Side-chain requirements of a nanobody designed against a DUF4325 domain

The target was a DUF4325 domain-containing protein from Alphaproteobacteria. Its binding site was a largely helical surface near the N-terminus of the sequence studied, rich in acidic residues, with basic and hydrophobic side chains set among them.

Target sequence: MTDINLFELTGDGAVRNLTGHERGVEARVRYDLEKLDEVQEPVRVIVPESVYTLTPSFFQGMFAESVRKLGETFLTHYRFDASALIMRQVQRGISSANMQRGSLLQH

Starting nanobody sequence: QLQLVESGGGLVQAGGSLRLSCTASGSTNAMGWFRQGPGKEREFVAVIGSSGRRKYYVDSVKGRFTISRDNAKNTLYLQMNSLKSEDTAVYYCAANGSPGKWLYYWGKGTRVTVSS

The two are predicted to dock like this:
């Protein structure tokens, strides 16, 4: 099982909020999620306790393409190790990405 | 064990162009370029995913630099156009050996000097 540890985006824990669509895109490219979407084994995504927020824009930049590719298997493939608060934000991000299925960006 | 060797650095006039190369000793996943200017901390420049389709650049180089890769040759490129004096730096190639890992392998760097 491959682990993605988002602590590396926090500047040694100084950043408590993962925000920004472009920051999400940067993370997607740096961790090579395009490749990870294709592998058979599950991927664990570790969100450290120091992170209070994983905003919808960050989630969209990092994961929206994965959500659209994997559909209902997204959370089976990407297994989040995160607080309950973060998991609610992840679920919200999944819902938003699915609303764009079959179309480009929402306004 | 993964080794990265940069080349293509040199002296160039402002407004000019250079192409950097980085050859990896084995298979890589994401690859990127970082730079360290005189008296500055190392900073991110650009990153490219393993397929070559996904790229991301720091704002200061968008529209001027192009990252690309040739996976058959295990080689990463940085085409630098419209060079400015603030682009003067040692440029480092970085890579990971597995998807999902951060960029842990580093080259020794190639020096780029942009004269005004």
């Amino acid at each position: 099982m491959t682990d993605i540890n988002l602590f590396e985006l926090t500047g040694d824990g100084a950043v408590r909020n993962l925000t920004g669509h472009e920051r999400g895109v940067e993370a997607r490219v740096r961790y090579d999620l395009e490749k990870l979407d294709e592998v058979q084994e599950p991927v664990r995504v570790i969100v450290p306790e120091s992170v209070y927020t994983l905003t919808p824009s960050f989630f969209q930049g990092m994961f929206a393409e994965s959500v659209r590719k994997l559909g209902e298997t997204f959370l089976t493939h990407y297994r989040f190790d995160a607080s309950a608060l973060i998991m609610r934000q992840v679920q919200r991000g999944i819902s938003s990405a699915n609303m764009q299925r079959g179309s480009l960006l929402q306004h | 064990q993964l080794q990265l060797v940069e080349s293509g650095g040199g002296l160039v006039q402002a407004g000019g162009s250079l192409r950097l190369s980085c050859t990896a000793s084995g298979s890589t996943n994401a690859m990127g370029w970082f730079r360290q200017g005189p008296g500055k901390e190392r900073e991110f420049v650009a990153v490219i995913g393993s397929s070559g389709r996904r790229k991301y650049y720091v704002d200061s180089v968008k529209g001027r630099f192009t990252i690309s890769r040739d996976n058959a040759k295990n080689t990463l490129y940085l085409q630098m156009n419209s060079l400015k004096s603030e682009d003067t730096a040692v440029y480092y190639c970085a890579a990971n050996g597995s998807p999902g890992k951060w960029l842990y392998y580093w080259g020794k760097g190639t020096r780029v000097t942009v004269s005004s």

All structures were predicted, and every effect on binding was computed from the modelled interfaces rather than measured. Residues were numbered sequentially along each chain, without an antibody numbering scheme. Each trial was compared with the working design, the best variant up to that point.

Gly100Met was predicted to weaken binding greatly. The binder's Gly100 had formed a backbone-to-backbone hydrogen bond with target Tyr31, whereas the methionine variant could not be placed reliably on the target. Such a bond draws two main chains close together, which probably left too little room for a long side chain.

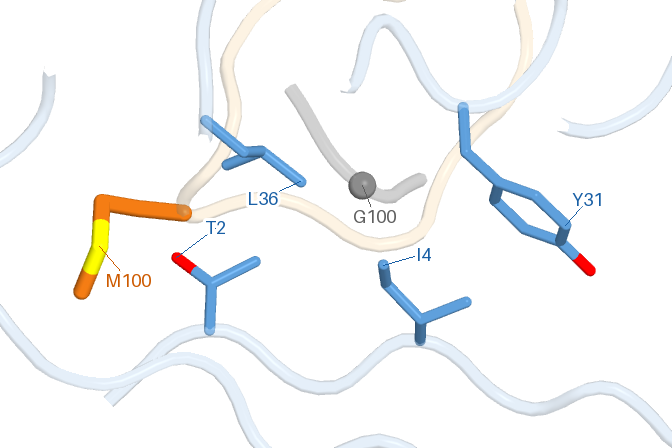
Gly100Met laid onto the earlier pose, with the old residue in gray, the new side chain in orange and target Thr2, Ile4, Tyr31 and Leu36 in blue. The close-ups each come from a single predicted structure, whose polar contacts are dashed; a bond that most other predictions lack is treated as absent in the text.

The next trial evaluated Arg54Val, and the resulting binder was modelled as about as tight as the working design. Arginine had formed a salt bridge with target Glu65; valine instead rested against target Val29 and Glu34. The new packing may have offset the lost charge pair, and the edit was not kept.

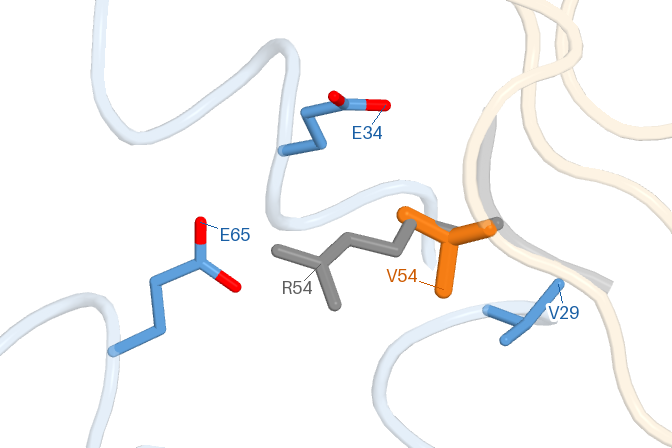
Arg54Val with target Val29, Glu34 and Glu65.

Following Ser51Asp, the binder was expected to hold the target far less tightly. The serine had hydrogen-bonded to target Glu34, and with aspartate no dependable complex emerged. Replacing a hydroxyl donor with a carboxylate plausibly turned an attraction into repulsion between negative charges.

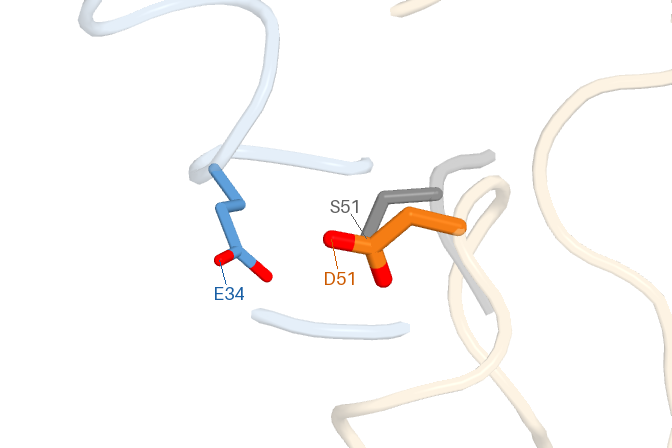
Ser51Asp with target Glu34.

Ser50Phe gave what was likely a much poorer binder than the working design. Ser50 had hydrogen-bonded to Asp32, in a target loop, through both backbone and side chain, but the variant's binding mode was uncertain. A phenyl ring cannot replace the hydroxyl's bond, and its bulk may also have displaced the backbone.

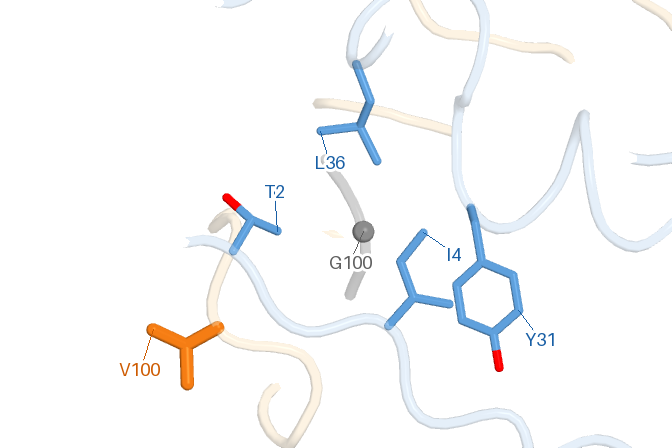
Ser50Phe overlaid on the earlier pose beside target Asp32 and Lys35.

Predicted affinity after Gly49Ile stood far below that of the working design. The glycine had only grazed target Val29 and Asp32, yet the isoleucine variant found no convincing position on the target. A branched side chain here may have disturbed the neighbouring binder residues Ser50 and Ser51.

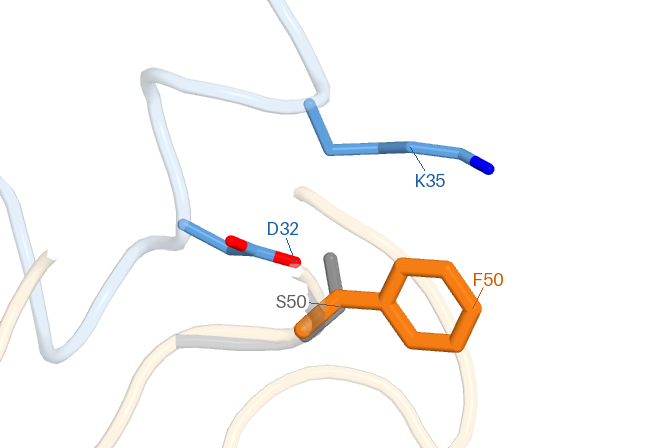
Gly49Ile overlaid on the earlier pose beside target Val29, Asp32 and Glu34.

Gly100Val sharply weakened computed binding. Where glycine had bonded to the backbone of target Tyr31, valine left the complex poorly defined. Since valine is smaller than methionine, the result suggested that even modest bulk obstructed this close approach.

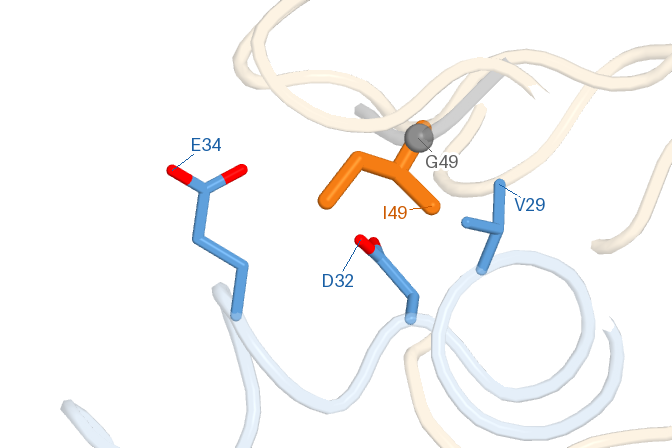
Gly100Val overlaid on the earlier pose beside target Thr2, Ile4, Tyr31 and Leu36.

When Gly100Leu was evaluated, the predicted result was a far looser binder. Again, no trustworthy arrangement replaced the one with the main-chain bond to target Tyr31. Leucine branches farther from the backbone than valine, so the difficulty seemed to lie in added volume, or in the loss of glycine's conformational freedom, more than in a particular shape.

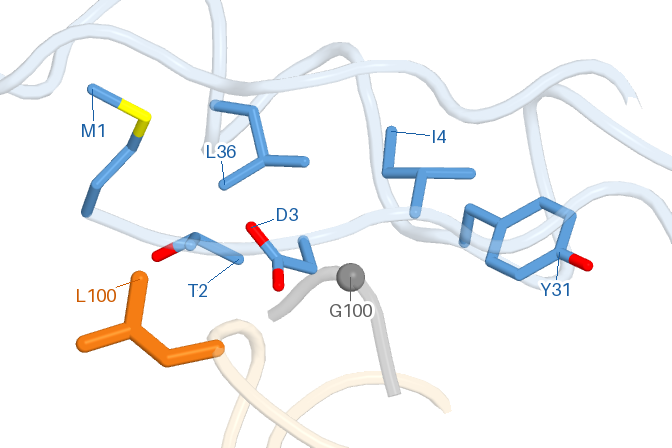
Gly100Leu overlaid on the earlier pose beside target Met1 to Ile4, Tyr31 and Leu36.

After Ala30Leu, the nanobody was expected to bind much less tightly. Its alanine had made only glancing contact with target Val29, Arg30 and Asp32, and the leucine variant could not be positioned with confidence. As at position 49, light contact apparently did not mean there was space to fill.

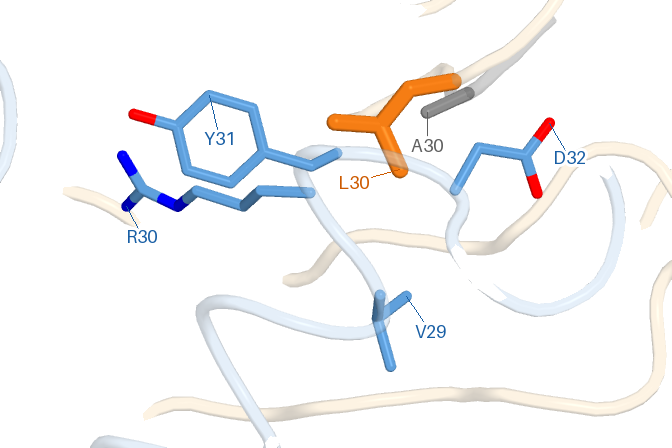
Ala30Leu overlaid on the earlier pose beside target Val29, Arg30, Tyr31 and Asp32.

Tyr104Val produced a far poorer predicted binder. The tyrosine had hydrogen-bonded to target Glu8, while the valine variant yielded no reliable complex. Valine lacks both the hydroxyl and the aromatic surface, and either loss could have been responsible. The starting sequence was therefore still the working design.

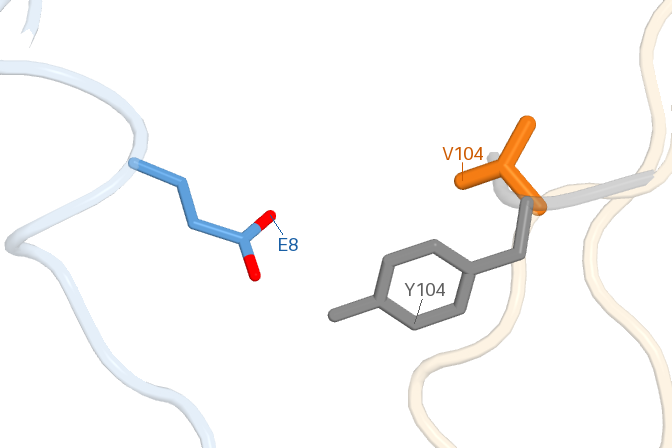
Tyr104Val overlaid on the earlier pose beside target Glu8.

Computed affinity after Asn29Gly stood above that of the working design. Asparagine had brushed target Asp32 and Lys35, and glycine kept only the faint contact with Asp32. Elsewhere, binder Phe44 gained packing against target Glu26, binder Tyr56 a hydrogen bond to target Glu22, and binder Pro99 packing against target Asp32. Removing the side chain may have let the nanobody settle more closely across the site. The edit was carried forward.

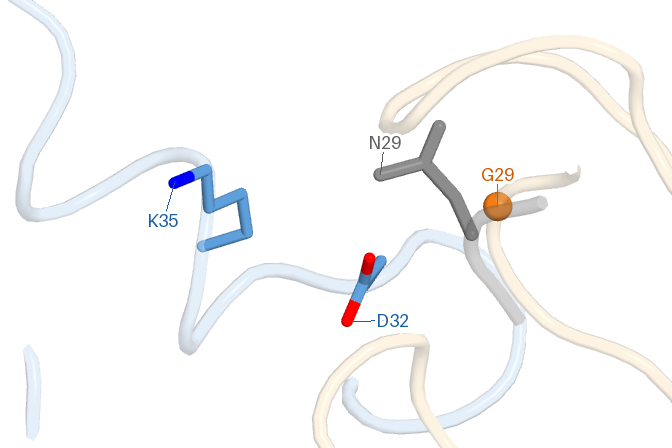
Asn29Gly with target Asp32 and Lys35.

Leu103Asp greatly improved predicted binding. Leucine had lain against target Arg30, whereas aspartate sat near the like-charged target Glu8, which in itself did not explain the gain. However, binder Trp102 acquired a hydrogen bond to the backbone of target Glu8 and another from its own backbone to target Arg30. That arginine gained packing from binder Tyr104 while losing it from binder Phe34 and Val47, and binder Arg54 no longer lay near the like-charged target Arg28. The benefit probably came from this wider rearrangement, and the edit joined Asn29Gly in the working design.

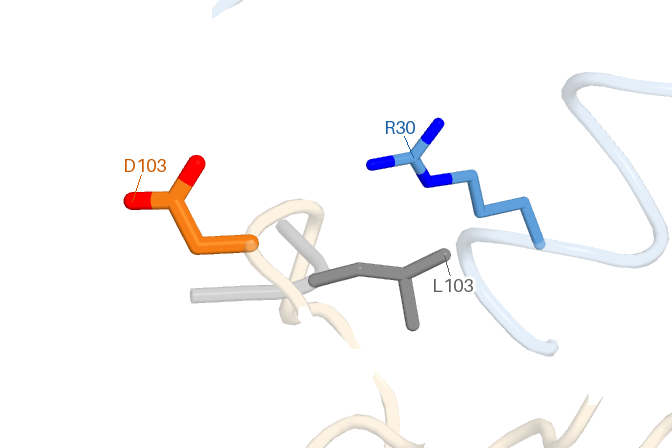
Leu103Asp with target Arg30.

Gly100Trp was evaluated on this background, and the modelled binder was far looser. Glycine had still been bonded to the backbone of target Tyr31, and with tryptophan the placement of the nanobody became uncertain. The large indole presumably met the same restriction as methionine, valine and leucine.

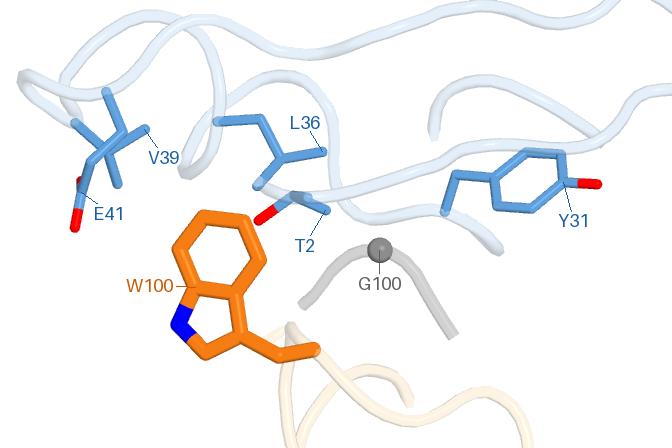
Gly100Trp overlaid on the earlier pose beside target Thr2, Tyr31, Leu36, Val39 and Glu41.

Following Ile48Leu, the nanobody was predicted to bind about as tightly as before. Both isomers made only marginal contact with target Val29, so the exchange probably altered little of the surface presented to the target. Isoleucine was retained.

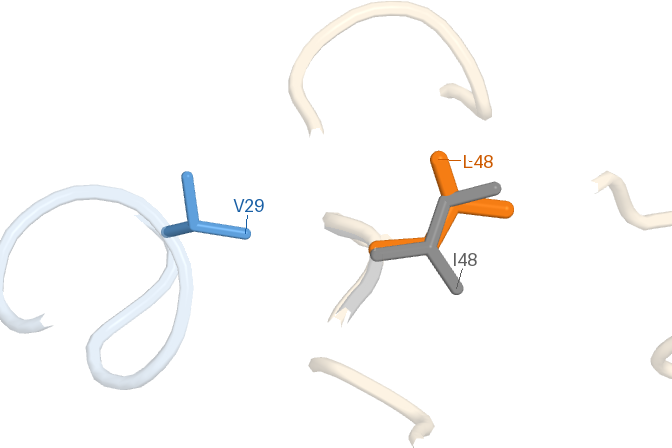
Ile48Leu with target Val29.

Arg54Ser gave a better predicted binder than the working design. Arginine had by now been packing against target Glu34 as well as pairing with target Glu65. Serine gave up the salt bridge, but packed against target Val29 and hydrogen-bonded to Glu34. Valine had also reached Val29 without a clear gain, which pointed to the hydroxyl as the useful feature, although the two were tested on different backgrounds. The edit was carried forward.

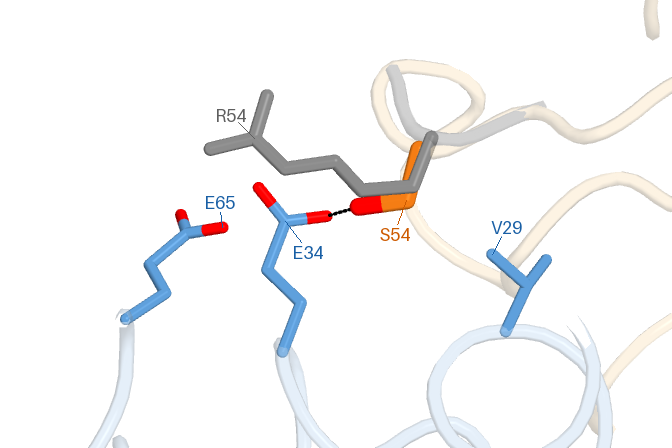
Arg54Ser with target Val29, Glu34 and Glu65.

Modelled affinity after Tyr56Leu stood below that of the working design. Tyrosine had lain along the target helix at Glu22, Val25 and Glu26, hydrogen-bonding to Glu22. Leucine kept the packing with Val25 and Glu26 but lost Glu22, and binder Phe44 lost its contact with Glu26. An aliphatic side chain seemed to supply only part of what the phenol offered, and tyrosine stayed.

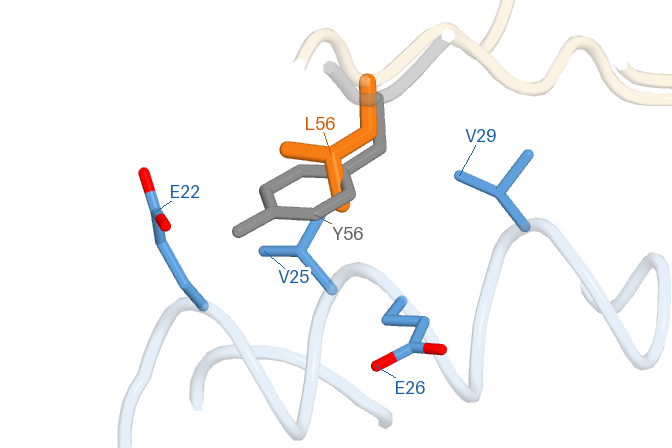
Tyr56Leu with target Glu22, Val25, Glu26 and Val29.

Pro99Asn was computed to weaken binding severely. Both residues packed against target Asp32, Lys35 and Leu36, so the local contacts did not explain the decline, though binder Arg53 lost a salt bridge with target Glu38. Proline's ring may have held the loop in a shape suited to the site, and it was retained.

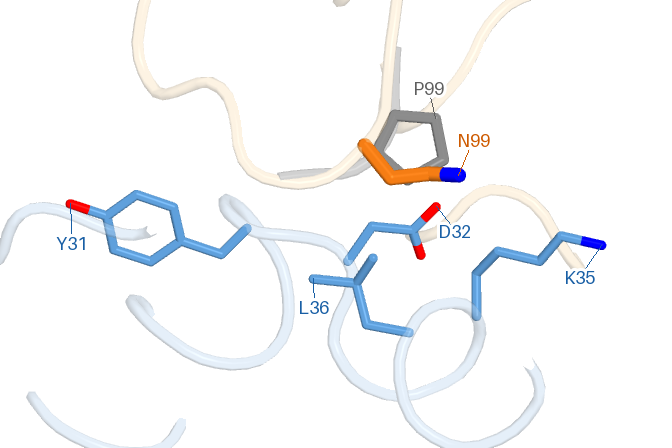
Pro99Asn with target Tyr31, Asp32, Lys35 and Leu36.

When Trp102Phe was evaluated, the predicted binder was much looser than the working design. Phenylalanine, like tryptophan, contacted target Glu8, Leu9, Arg30 and Tyr31, but the hydrogen bond from the binder backbone to Arg30 disappeared. Renewed packing of binder Val47 against that arginine did not compensate. The larger indole probably filled this patch better and positioned the backbone for bonding, and the edit was discarded.

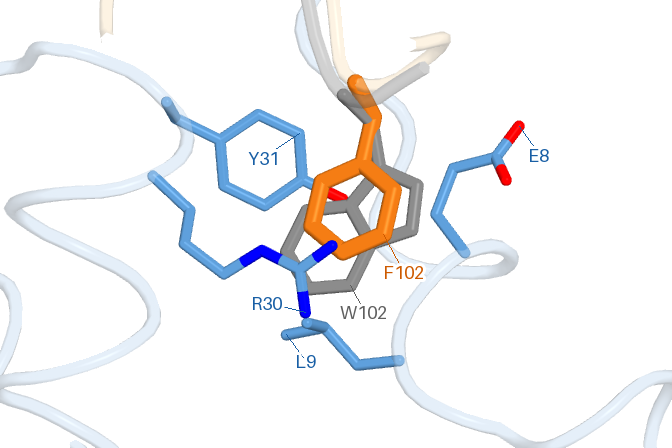
Trp102Phe with target Glu8, Leu9, Arg30 and Tyr31.

The highest-ranked variant of the series combined Asn29Gly, Arg54Ser and Leu103Asp. Its predicted binding was far better than that of the starting nanobody, and its interface was modelled with confidence.

Final nanobody sequence: QLQLVESGGGLVQAGGSLRLSCTASGSTGAMGWFRQGPGKEREFVAVIGSSGRSKYYVDSVKGRFTISRDNAKNTLYLQMNSLKSEDTAVYYCAANGSPGKWDYYWGKGTRVTVSS

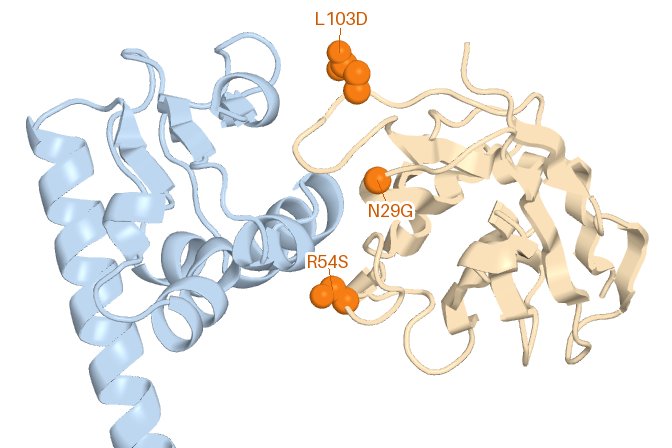
The final complex, with the target in pale blue, the binder in pale orange and the edited residues Gly29, Ser54 and Asp103 as orange spheres.

Taken together, the predictions favored a binder that gripped the target around Arg30 and Tyr31 with a closely fitted loop. On the binder, this meant a rigid proline at 99, glycine at 100 for the backbone bond, a full indole at 102 and tyrosine rather than valine at 104. Aspartate was strongly preferred to leucine at 103, apparently through its effect on surrounding contacts. The target's acidic residues were best met by hydroxyl groups, with binder Ser50 facing Asp32, binder Ser51 and Ser54 facing Glu34, and binder Tyr56 reaching Glu22. Binder Arg53 and Lys62 added salt bridges, although neither was varied.

The predictions also favored keeping binder positions 29, 30 and 49 small. They disfavored added bulk at 30, 49, 50 and 100, a negative charge at 51 beside target Glu34, and smaller replacements for the aromatic residues at 56, 102 and 104.